Mutating a nanobody against Intracellular protease 1

The starting design was a 121-residue nanobody that sat against a largely helical patch of Intracellular protease 1 and the strands beside it. All structures and outcomes here came from computer models of the interface, and none was measured.

Target sequence: MKIAFVIYDGITLLDFAGVFDPITRLKTMGFRYDLRWDLCARKDTIRSTEGVTFTASRVDNNLAEYDYVIVPGETG

Starting nanobody: QVQLVESGGGLVQAGGSLRLSCAASGYTSSVIIYGWFRQAPGKEREGVAAMVVVIGFPLYADSVKGRFTISRDKGKNTVYLQMDSLKPEDTATYYCAANDYDNRGGTMSHWGQGTQVTVSS

In silico complex, binder last:
């Protein structure tokens, strides 16, 4: 199972952590031992609204390679 | 503490449907994810479906994707697993589980006692 977390300038820390934290724990809790993820962005570095800098692990990659694509902040 | 009680298991013919329920009670505001796990005799327990509480986002094991649906009734504090197109290999004890925001251990914070699902040909 491979997940893309889409990050972007103006993301909030709470929106990111609210999906990233619970989902990534599934790997360590025996739900999916093969769980992998990337931080996907349009550029190497993005900045949260709070001024925190994130480094993308993938830039402008084809998101069709992922089983799930999650855009933090889309519903909250 | 959080208490989880599963119901809705039973015997069903292949191709049939069942809906499992997980009633959550107690200090449920701490829960960030709900999960359904299953364990067949002689096999390891495996994750079936999970739901991220804050956005209602579902995740599924490949073996059940397209056949099973996780959902939640926020008002009743109940998590469901709709199981359609059931196969004999879906036969297992199904467990509801919940993880709290502060638990980073190797297992979910809370577990139900399980409900048996048996799929006959």
């Amino acid at each position: 199972m491979k997940i893309a977390f889409v990050i972007y300038d103006g993301i909030t820390l709470l929106d990111f952590a609210g999906v990233f934290d619970p989902i990534t724990r599934l790997k360590t809790m025996g739900f999916r031992y093969d769980l992998r993820w990337d931080l996907c962005a349009r550029k190497d570095t993005i900045r949260s609204t709070e001024g925190v800098t994130f480094t993308a692990s993938r830039v402008d990659n084809n998101l069709a390679e992922y089983d799930y694509v999650i855009v933090p902040g889309e519903t909250g | 503490q959080v208490q989880l009680v599963e119901s809705g298991g039973g015997l069903v013919q292949a191709g049939g449907s069942l809906r499992l329920s997980c009633a959550a009670s107690g200090y449920t505001s701490s829960v960030i994810i709900y999960g359904w796990f299953r364990q067949a005799p002689g096999k390891e327990r495996e994750g079936v479906a999970a739901m991220v509480v804050v956005i209602g986002f579902p995740l599924y094991a490949d073996s059940v994707k397209g056949r099973f649906t996780i959902s939640r009734d926020k008002g009743k504090n109940t998590v469901y697993l709709q199981m359609d197109s059931l196969k004999p290999e879906d036969t297992a004890t199904y467990y509801c589980a919940a993880n709290d925001y502060d638990n980073r251990g190797g297992t979910m914070s809370h577990w139900g006692q399980g409900t048996q699902v048996t799929v006959s040909s």

Residues are numbered sequentially along each chain, without an antibody scheme. The binder's CDR1 and CDR2 loops, with framework Phe37, covered a hydrophobic surface that included target Val19, Pro22, Ile23, Leu26, Phe31, Tyr68 and Ile70. CDR3 met a more polar stretch around target Asp21, Arg25 and Met29. Each step mutated the current lead, initially this design.

Step 1 changed Ile33 to Thr, Val52 to Tyr and Gly106 to Ser. Ile33 had rested on target Leu26 and Val52 on target Ile23, while Gly106 grazed target Thr28 and Met29. The predicted call was reduced binding. No reliable pose emerged, so the cause was unclear, though added polarity and bulk may have suited the hydrophobic surface poorly.

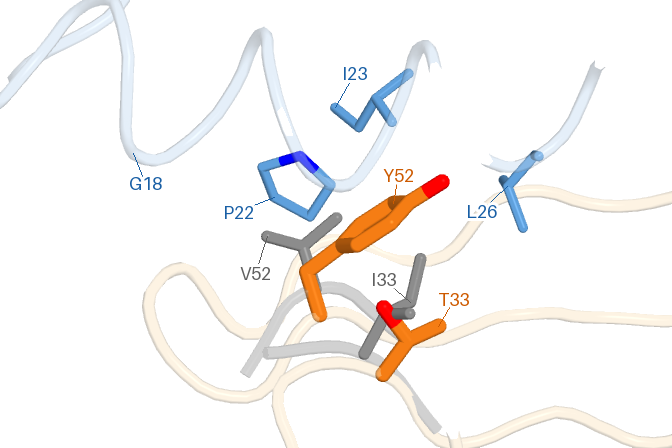
Val52 to Tyr and Ile33 to Thr near target Gly18, Pro22, Ile23 and Leu26, with old side chains gray, new ones orange and target residues blue. Throughout, dashed lines are the polar contacts of just the one model drawn; the description keeps to bonds found in a majority of the models.

Step 2 changed Asp102, which only brushed target Arg25, to Asn. Under this variant, binding was expected to be essentially unaffected. Asn102 brushed the same arginine, suggesting that the charge here contributed little. The lead stayed.

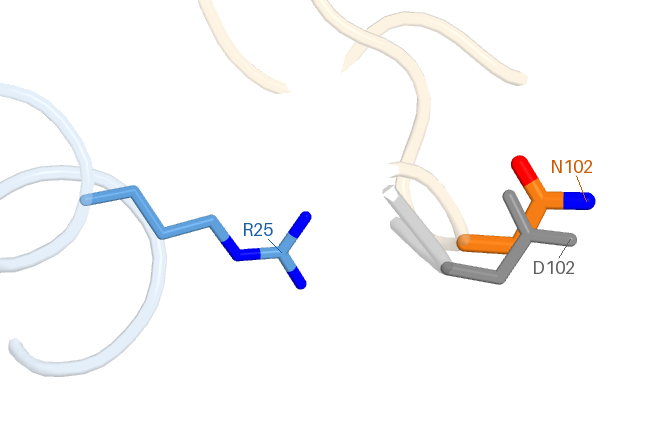
Asp102 to Asn beside target Arg25.

Step 3 changed Ala50 to Gly, Phe57 to Leu and Asn99 to Phe. Ala50 had contacted target Leu26 and Phe31, Phe57 target Tyr68 and Ile70, and Asn99 target Met29. Against the current lead, modelled binding was equivalent, and the mutations were dropped. Gly50 and Leu57 hardly reached the target, while Phe99 still met Met29. Gains elsewhere, including a hydrogen bond from binder Tyr101 to target Asp21, may have offset the losses.

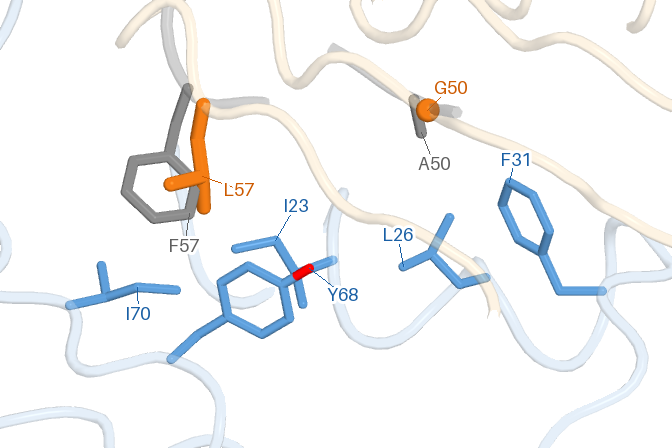
Phe57 to Leu and Ala50 to Gly near target Ile23, Leu26, Phe31, Tyr68 and Ile70.

Step 4 changed Ile32 to Val, Ile55 to Phe, Leu59 to Asn and Arg104 to Trp. Ile32 had touched target Pro22, Ile55 target Val19, and Leu59 target Met1, Ile23 and Tyr68, while Arg104 formed a salt bridge with target Asp21. The binder was predicted to be looser than the lead and could not be placed confidently. Polar Asn59 among hydrophobic neighbours was a plausible cause, but was not tested alone.

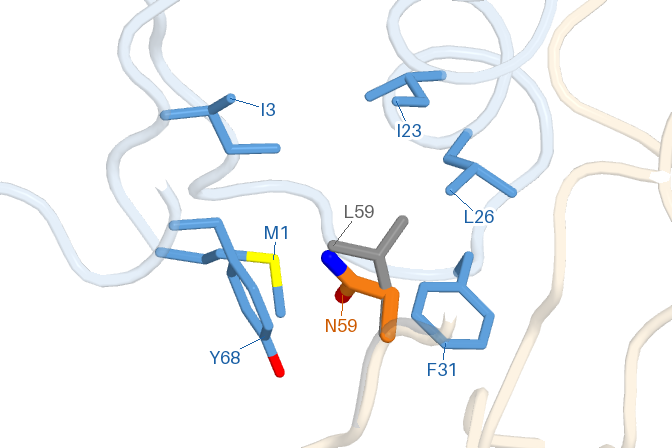
Leu59 to Asn, laid onto the earlier pose, near target Met1, Ile23 and Tyr68.

Step 5 changed Val54, a CDR2 residue just within reach of target Gly18, to Trp. The prediction was enhanced binding, and this became the current lead. Trp54 lay against target Gly18 and Pro22 and hydrogen-bonded to the Gly18 backbone. Glycine leaves room on a helix surface, which a broad ring probably covered better than valine could.

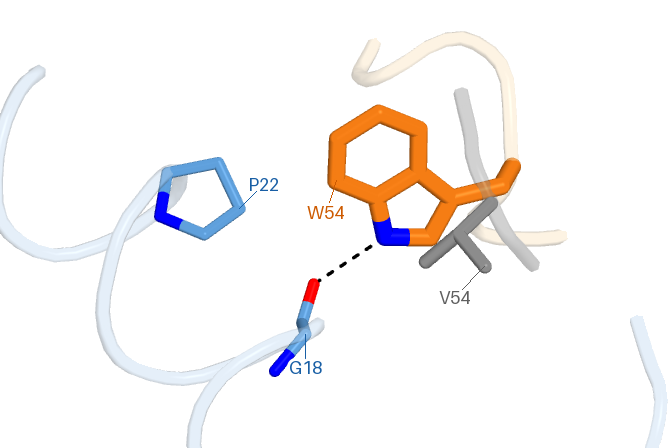
Val54 to Trp beside target Gly18 and Pro22.

Step 6 changed Gly56, which had no lasting target contact, to Leu. The computed interaction was about the same, and glycine stayed. Leu56 only skimmed target Thr75, apparently burying too little surface to matter.

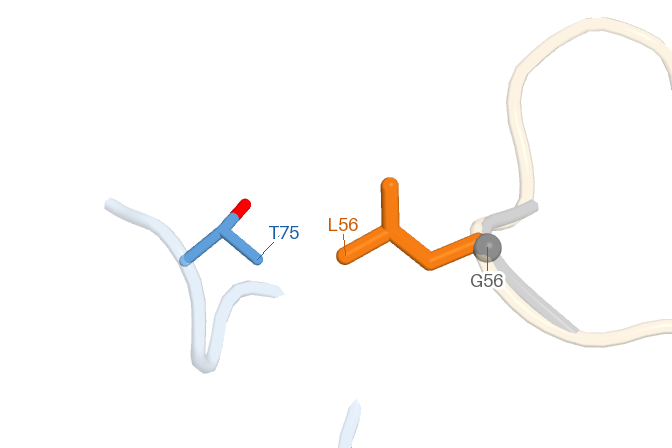
Gly56 to Leu near target Thr75.

Step 7 changed Phe57 to Leu, Asn99 to Asp and Tyr101 to Trp. Phe57 had covered target Tyr68 and Ile70, Asn99 touched target Met29, and Tyr101 made a backbone hydrogen bond with target Arg25. Compared with the lead, predicted binding was weaker. Leu57 traded target Tyr68 for Ile23, Asp99 gained a salt bridge to Arg25, and Trp101 kept the backbone bond. Elsewhere, binder Ile55 left target Ile23 and binder Arg104 lost its bridge to target Asp21, which may have outweighed the gains.

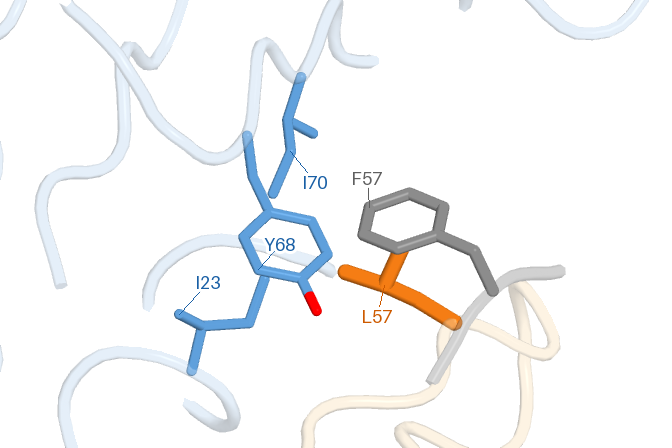
Phe57 to Leu among target Ile23, Tyr68 and Ile70.

Step 8 changed only Asn99, the neighbour of target Met29, to Asp. The model put it on par with the lead, which stayed. Asp99 kept that contact and paired with target Arg25, but binder Asn103 lost its backbone hydrogen bond to that arginine. One polar interaction may simply have replaced another.

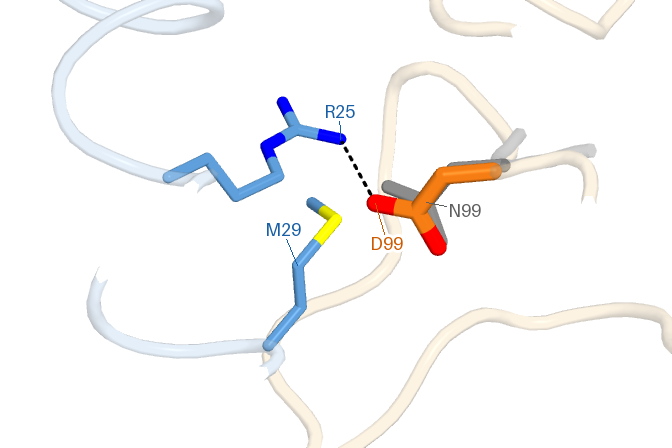
Asn99 to Asp beside target Arg25 and Met29.

Step 9 changed Asn99 to Asp, Arg104 to Lys and Met108 to Glu, all in CDR3. Asn99 and Met108 had leaned on target Met29, and Arg104 had bridged to target Asp21 while close to the positive target Arg25. The predicted call was enhanced binding, and all three were carried forward. Asp99 again paired with Arg25, while Lys104 and Glu108 made no persistent contact. Binder Ile32 and Ile33 settled against Arg25, and binder Phe37 against Met29. Since Asp99 alone had been neutral, at least one companion seemed necessary, perhaps by easing repulsion near Arg25.

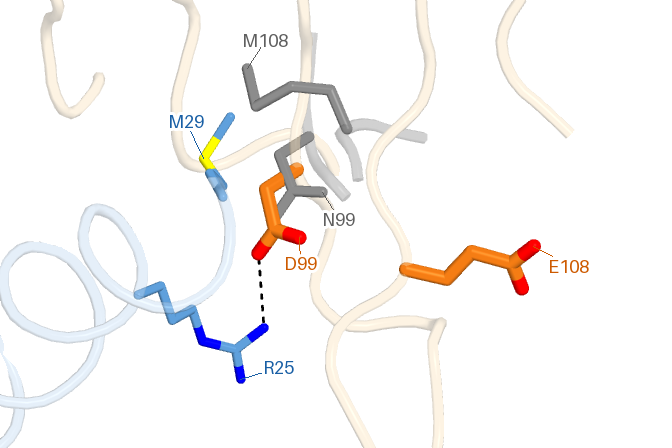
Asn99 to Asp and Met108 to Glu near target Arg25 and Met29.

Step 10 changed Ser29 to Asp, Ile55 to Val, Phe57 to Leu and Tyr101 to Trp. Ser29 had no stable contact, Ile55 met target Val19 and Ile23, Phe57 met target Tyr68 and Ile70, and Tyr101 now only grazed target Arg25. Interaction was predicted to be favoured, making this the current lead. Asp29 remained free, Val55 kept Val19, Leu57 kept Ile70, and Trp101 stayed marginal. Binder Val52 and Leu59 picked up target Ile23, and binder Trp54 reached target Leu14 but lost its hydrogen bond. The smaller side chains may have let CDR2 resettle. Leu57 and Trp101 had also appeared in step 7, so their effect probably depended on context.

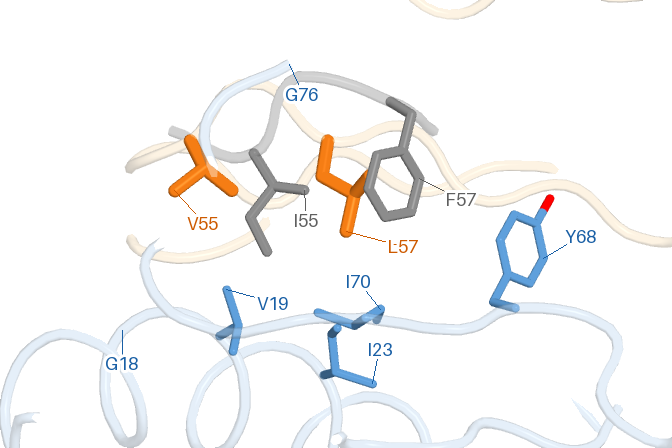
Ile55 to Val and Phe57 to Leu near target Val19, Ile23, Tyr68 and Ile70.

Step 11 changed Trp54, then lying on target Leu14 and Gly18, to His. Against the lead, computed binding was equivalent, and tryptophan stayed. His54 only brushed target Gly18 and Pro22. The thinner contacts did not explain the tie, though a smaller aromatic ring may have been enough.

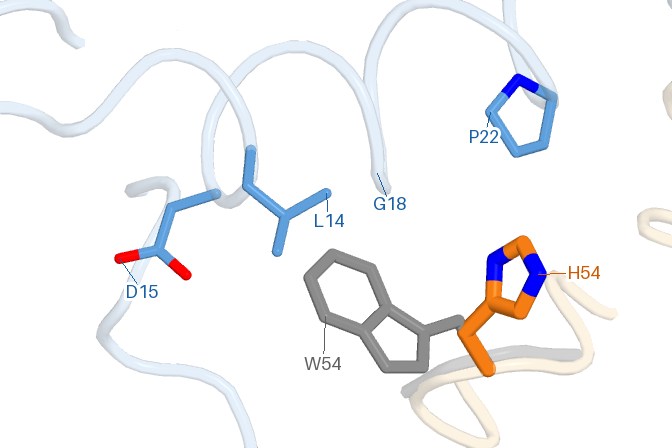
Trp54 to His near target Leu14, Asp15, Gly18 and Pro22.

Step 12 changed Trp54 to Tyr, Leu59 to Phe, Asp99 to Arg and Asn103 to His. Trp54 had touched target Leu14 and Gly18, and Leu59 target Ile23 and Tyr68, while Asp99 and Asn103 held target Arg25 by a salt bridge and a backbone hydrogen bond. The binder was modelled as far looser. Tyr54 kept Gly18, His103 disengaged, and Phe59 spread onto target Met1, Ile3, Leu26 and Phe31. Arg99 hydrogen-bonded to target Thr28 and the Arg25 backbone, but brought like charges together. Repulsion there or crowding around Phe59 could have outweighed the added contacts.

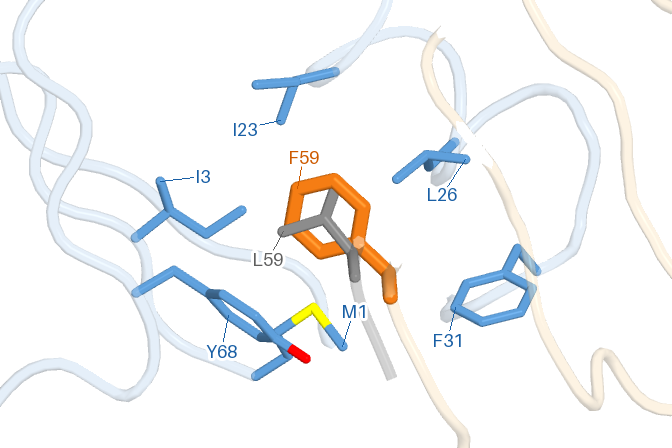
Leu59 to Phe among target Met1, Ile3, Ile23, Leu26, Phe31 and Tyr68.

Step 13 changed only Leu59, nestled against target Ile23 and Tyr68, to His. The prediction was greatly reduced binding, with no dependable pose. A flat, polar ring probably made a poor substitute for leucine in this hydrophobic spot.

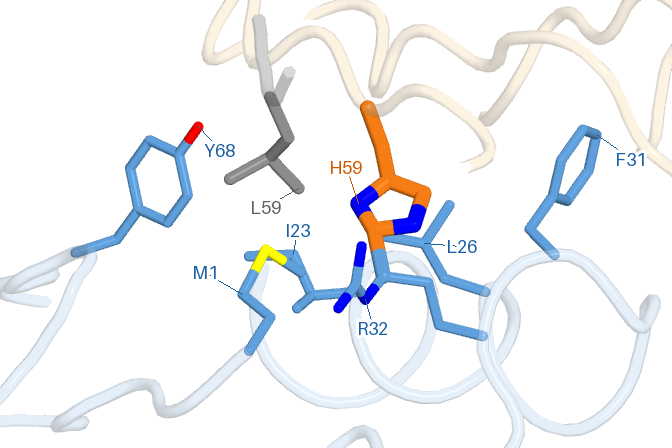
Leu59 to His near target Ile23, Leu26, Phe31 and Tyr68.

Step 14 changed Ile33 to Val, Val55 to Tyr, Asp99 to Trp and Asn103 to Tyr. Ile33 had rested on target Pro22 and Leu26, Val55 on target Val19, and the other two bonded to target Arg25. Interaction was predicted to be strongly disfavoured, and no convincing arrangement emerged. Losing the salt bridge and adding large rings were both possible causes, which this step could not separate.

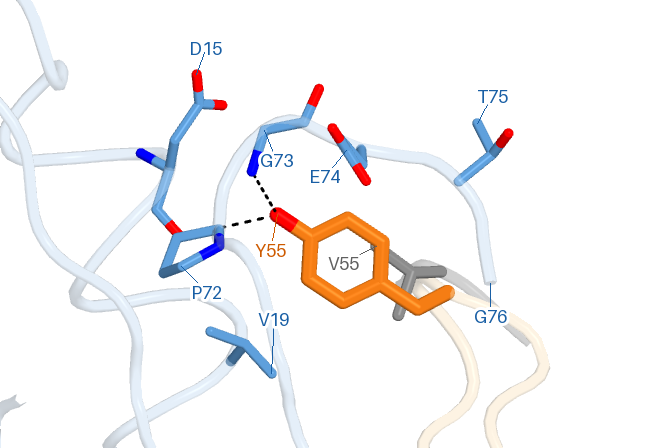
Val55 to Tyr near target Asp15, Val19 and Pro72 through Gly76.

Step 15 changed Ala50, tucked against target Leu26 and Phe31, to Arg. Relative to the lead, modelled binding was far weaker, and the binder's placement became uncertain. A long, charged side chain probably found neither room nor a partner where a methyl group had fitted.

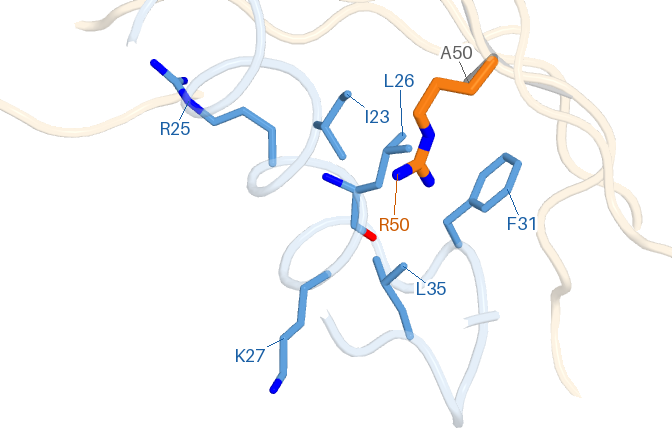
Ala50 to Arg, laid onto the earlier pose, near target Ile23, Leu26 and Phe31.

Step 16 changed Trp54 to Val, Leu57 to Phe, Lys104 to Arg and Gly106 to Asp. Trp54 had covered target Leu14 and Gly18, Leu57 met target Ile70, Lys104 was free, and Gly106 grazed target Thr28. The binder was expected to be looser than the lead. Phe57 regained target Tyr68, and Arg104 bridged to target Asp21, again near the like charge of target Arg25. Val54 and Asp106 held no steady contact. Losing the ring and restoring that repulsion fitted the earlier steps as explanations, but neither was isolated.

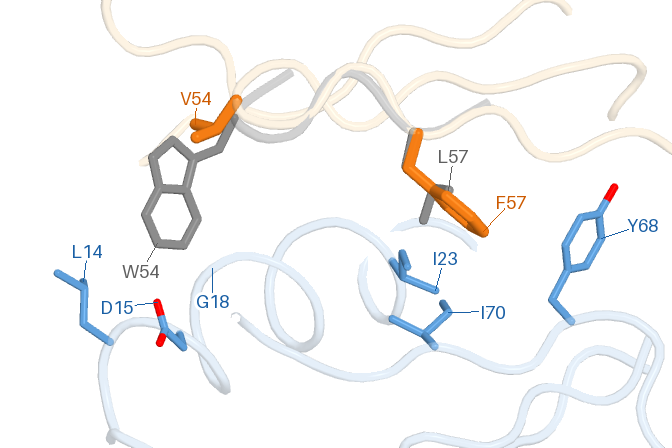
Leu57 to Phe and Trp54 to Val near target Leu14, Gly18, Tyr68 and Ile70.

Step 17 changed Leu59, still against target Ile23 and Tyr68, to Arg. The predicted call was sharply reduced binding, without a trustworthy pose. Burying a charge among hydrophobic residues was the likely cost.

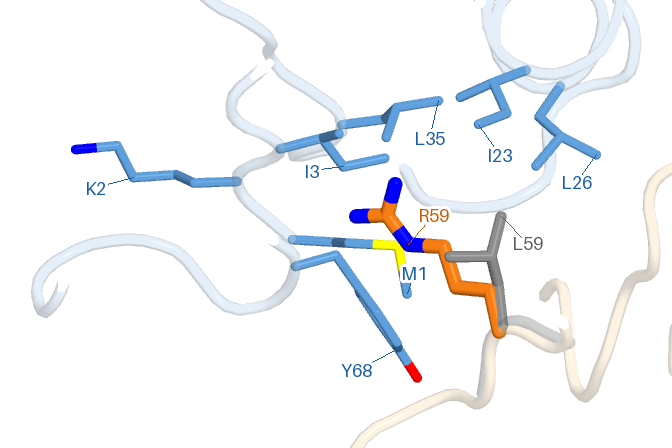
Leu59 to Arg, laid onto the earlier pose, near target Met1, Ile3, Ile23, Leu26 and Tyr68.

The best design overall came from step 10. It carried Ser29 to Asp, Val54 to Trp, Ile55 to Val, Phe57 to Leu, Asn99 to Asp, Tyr101 to Trp, Arg104 to Lys and Met108 to Glu. Its predicted binding was far better than the start's, although its modelled interface was only moderately confident.

Final nanobody: QVQLVESGGGLVQAGGSLRLSCAASGYTDSVIIYGWFRQAPGKEREGVAAMVVWVGLPLYADSVKGRFTISRDKGKNTVYLQMDSLKPEDTATYYCAADDWDNKGGTESHWGQGTQVTVSS

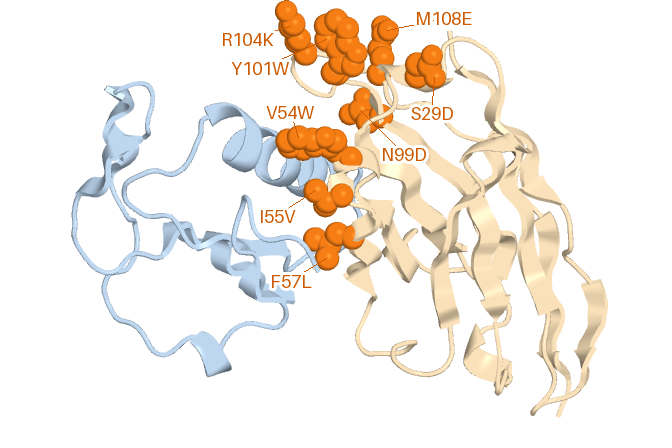
The final complex, with the target pale blue, the binder pale orange and side chains that differ from the start as orange spheres.

For this target, the predictions favoured a closely fitted hydrophobic centre. The clearest preferences were binder Leu59 against target Ile23 and Tyr68, and a small residue at binder position 50 against target Leu26 and Phe31. Around these, binder Ile32, Ile33, Val52, Val55 and Leu57 supplied aliphatic packing, though none was tested alone. An aromatic ring at binder position 54 suited the surface over target Gly18, with Trp and His comparable.

Near target Arg25, the predictions favoured binder Asp99 together with Lys104 and Glu108, while the single mutations at binder positions 56 and 102 made little difference. They argued against polar or charged residues at binder position 59, arginine at 50 and, less certainly, positive charge close to target Arg25.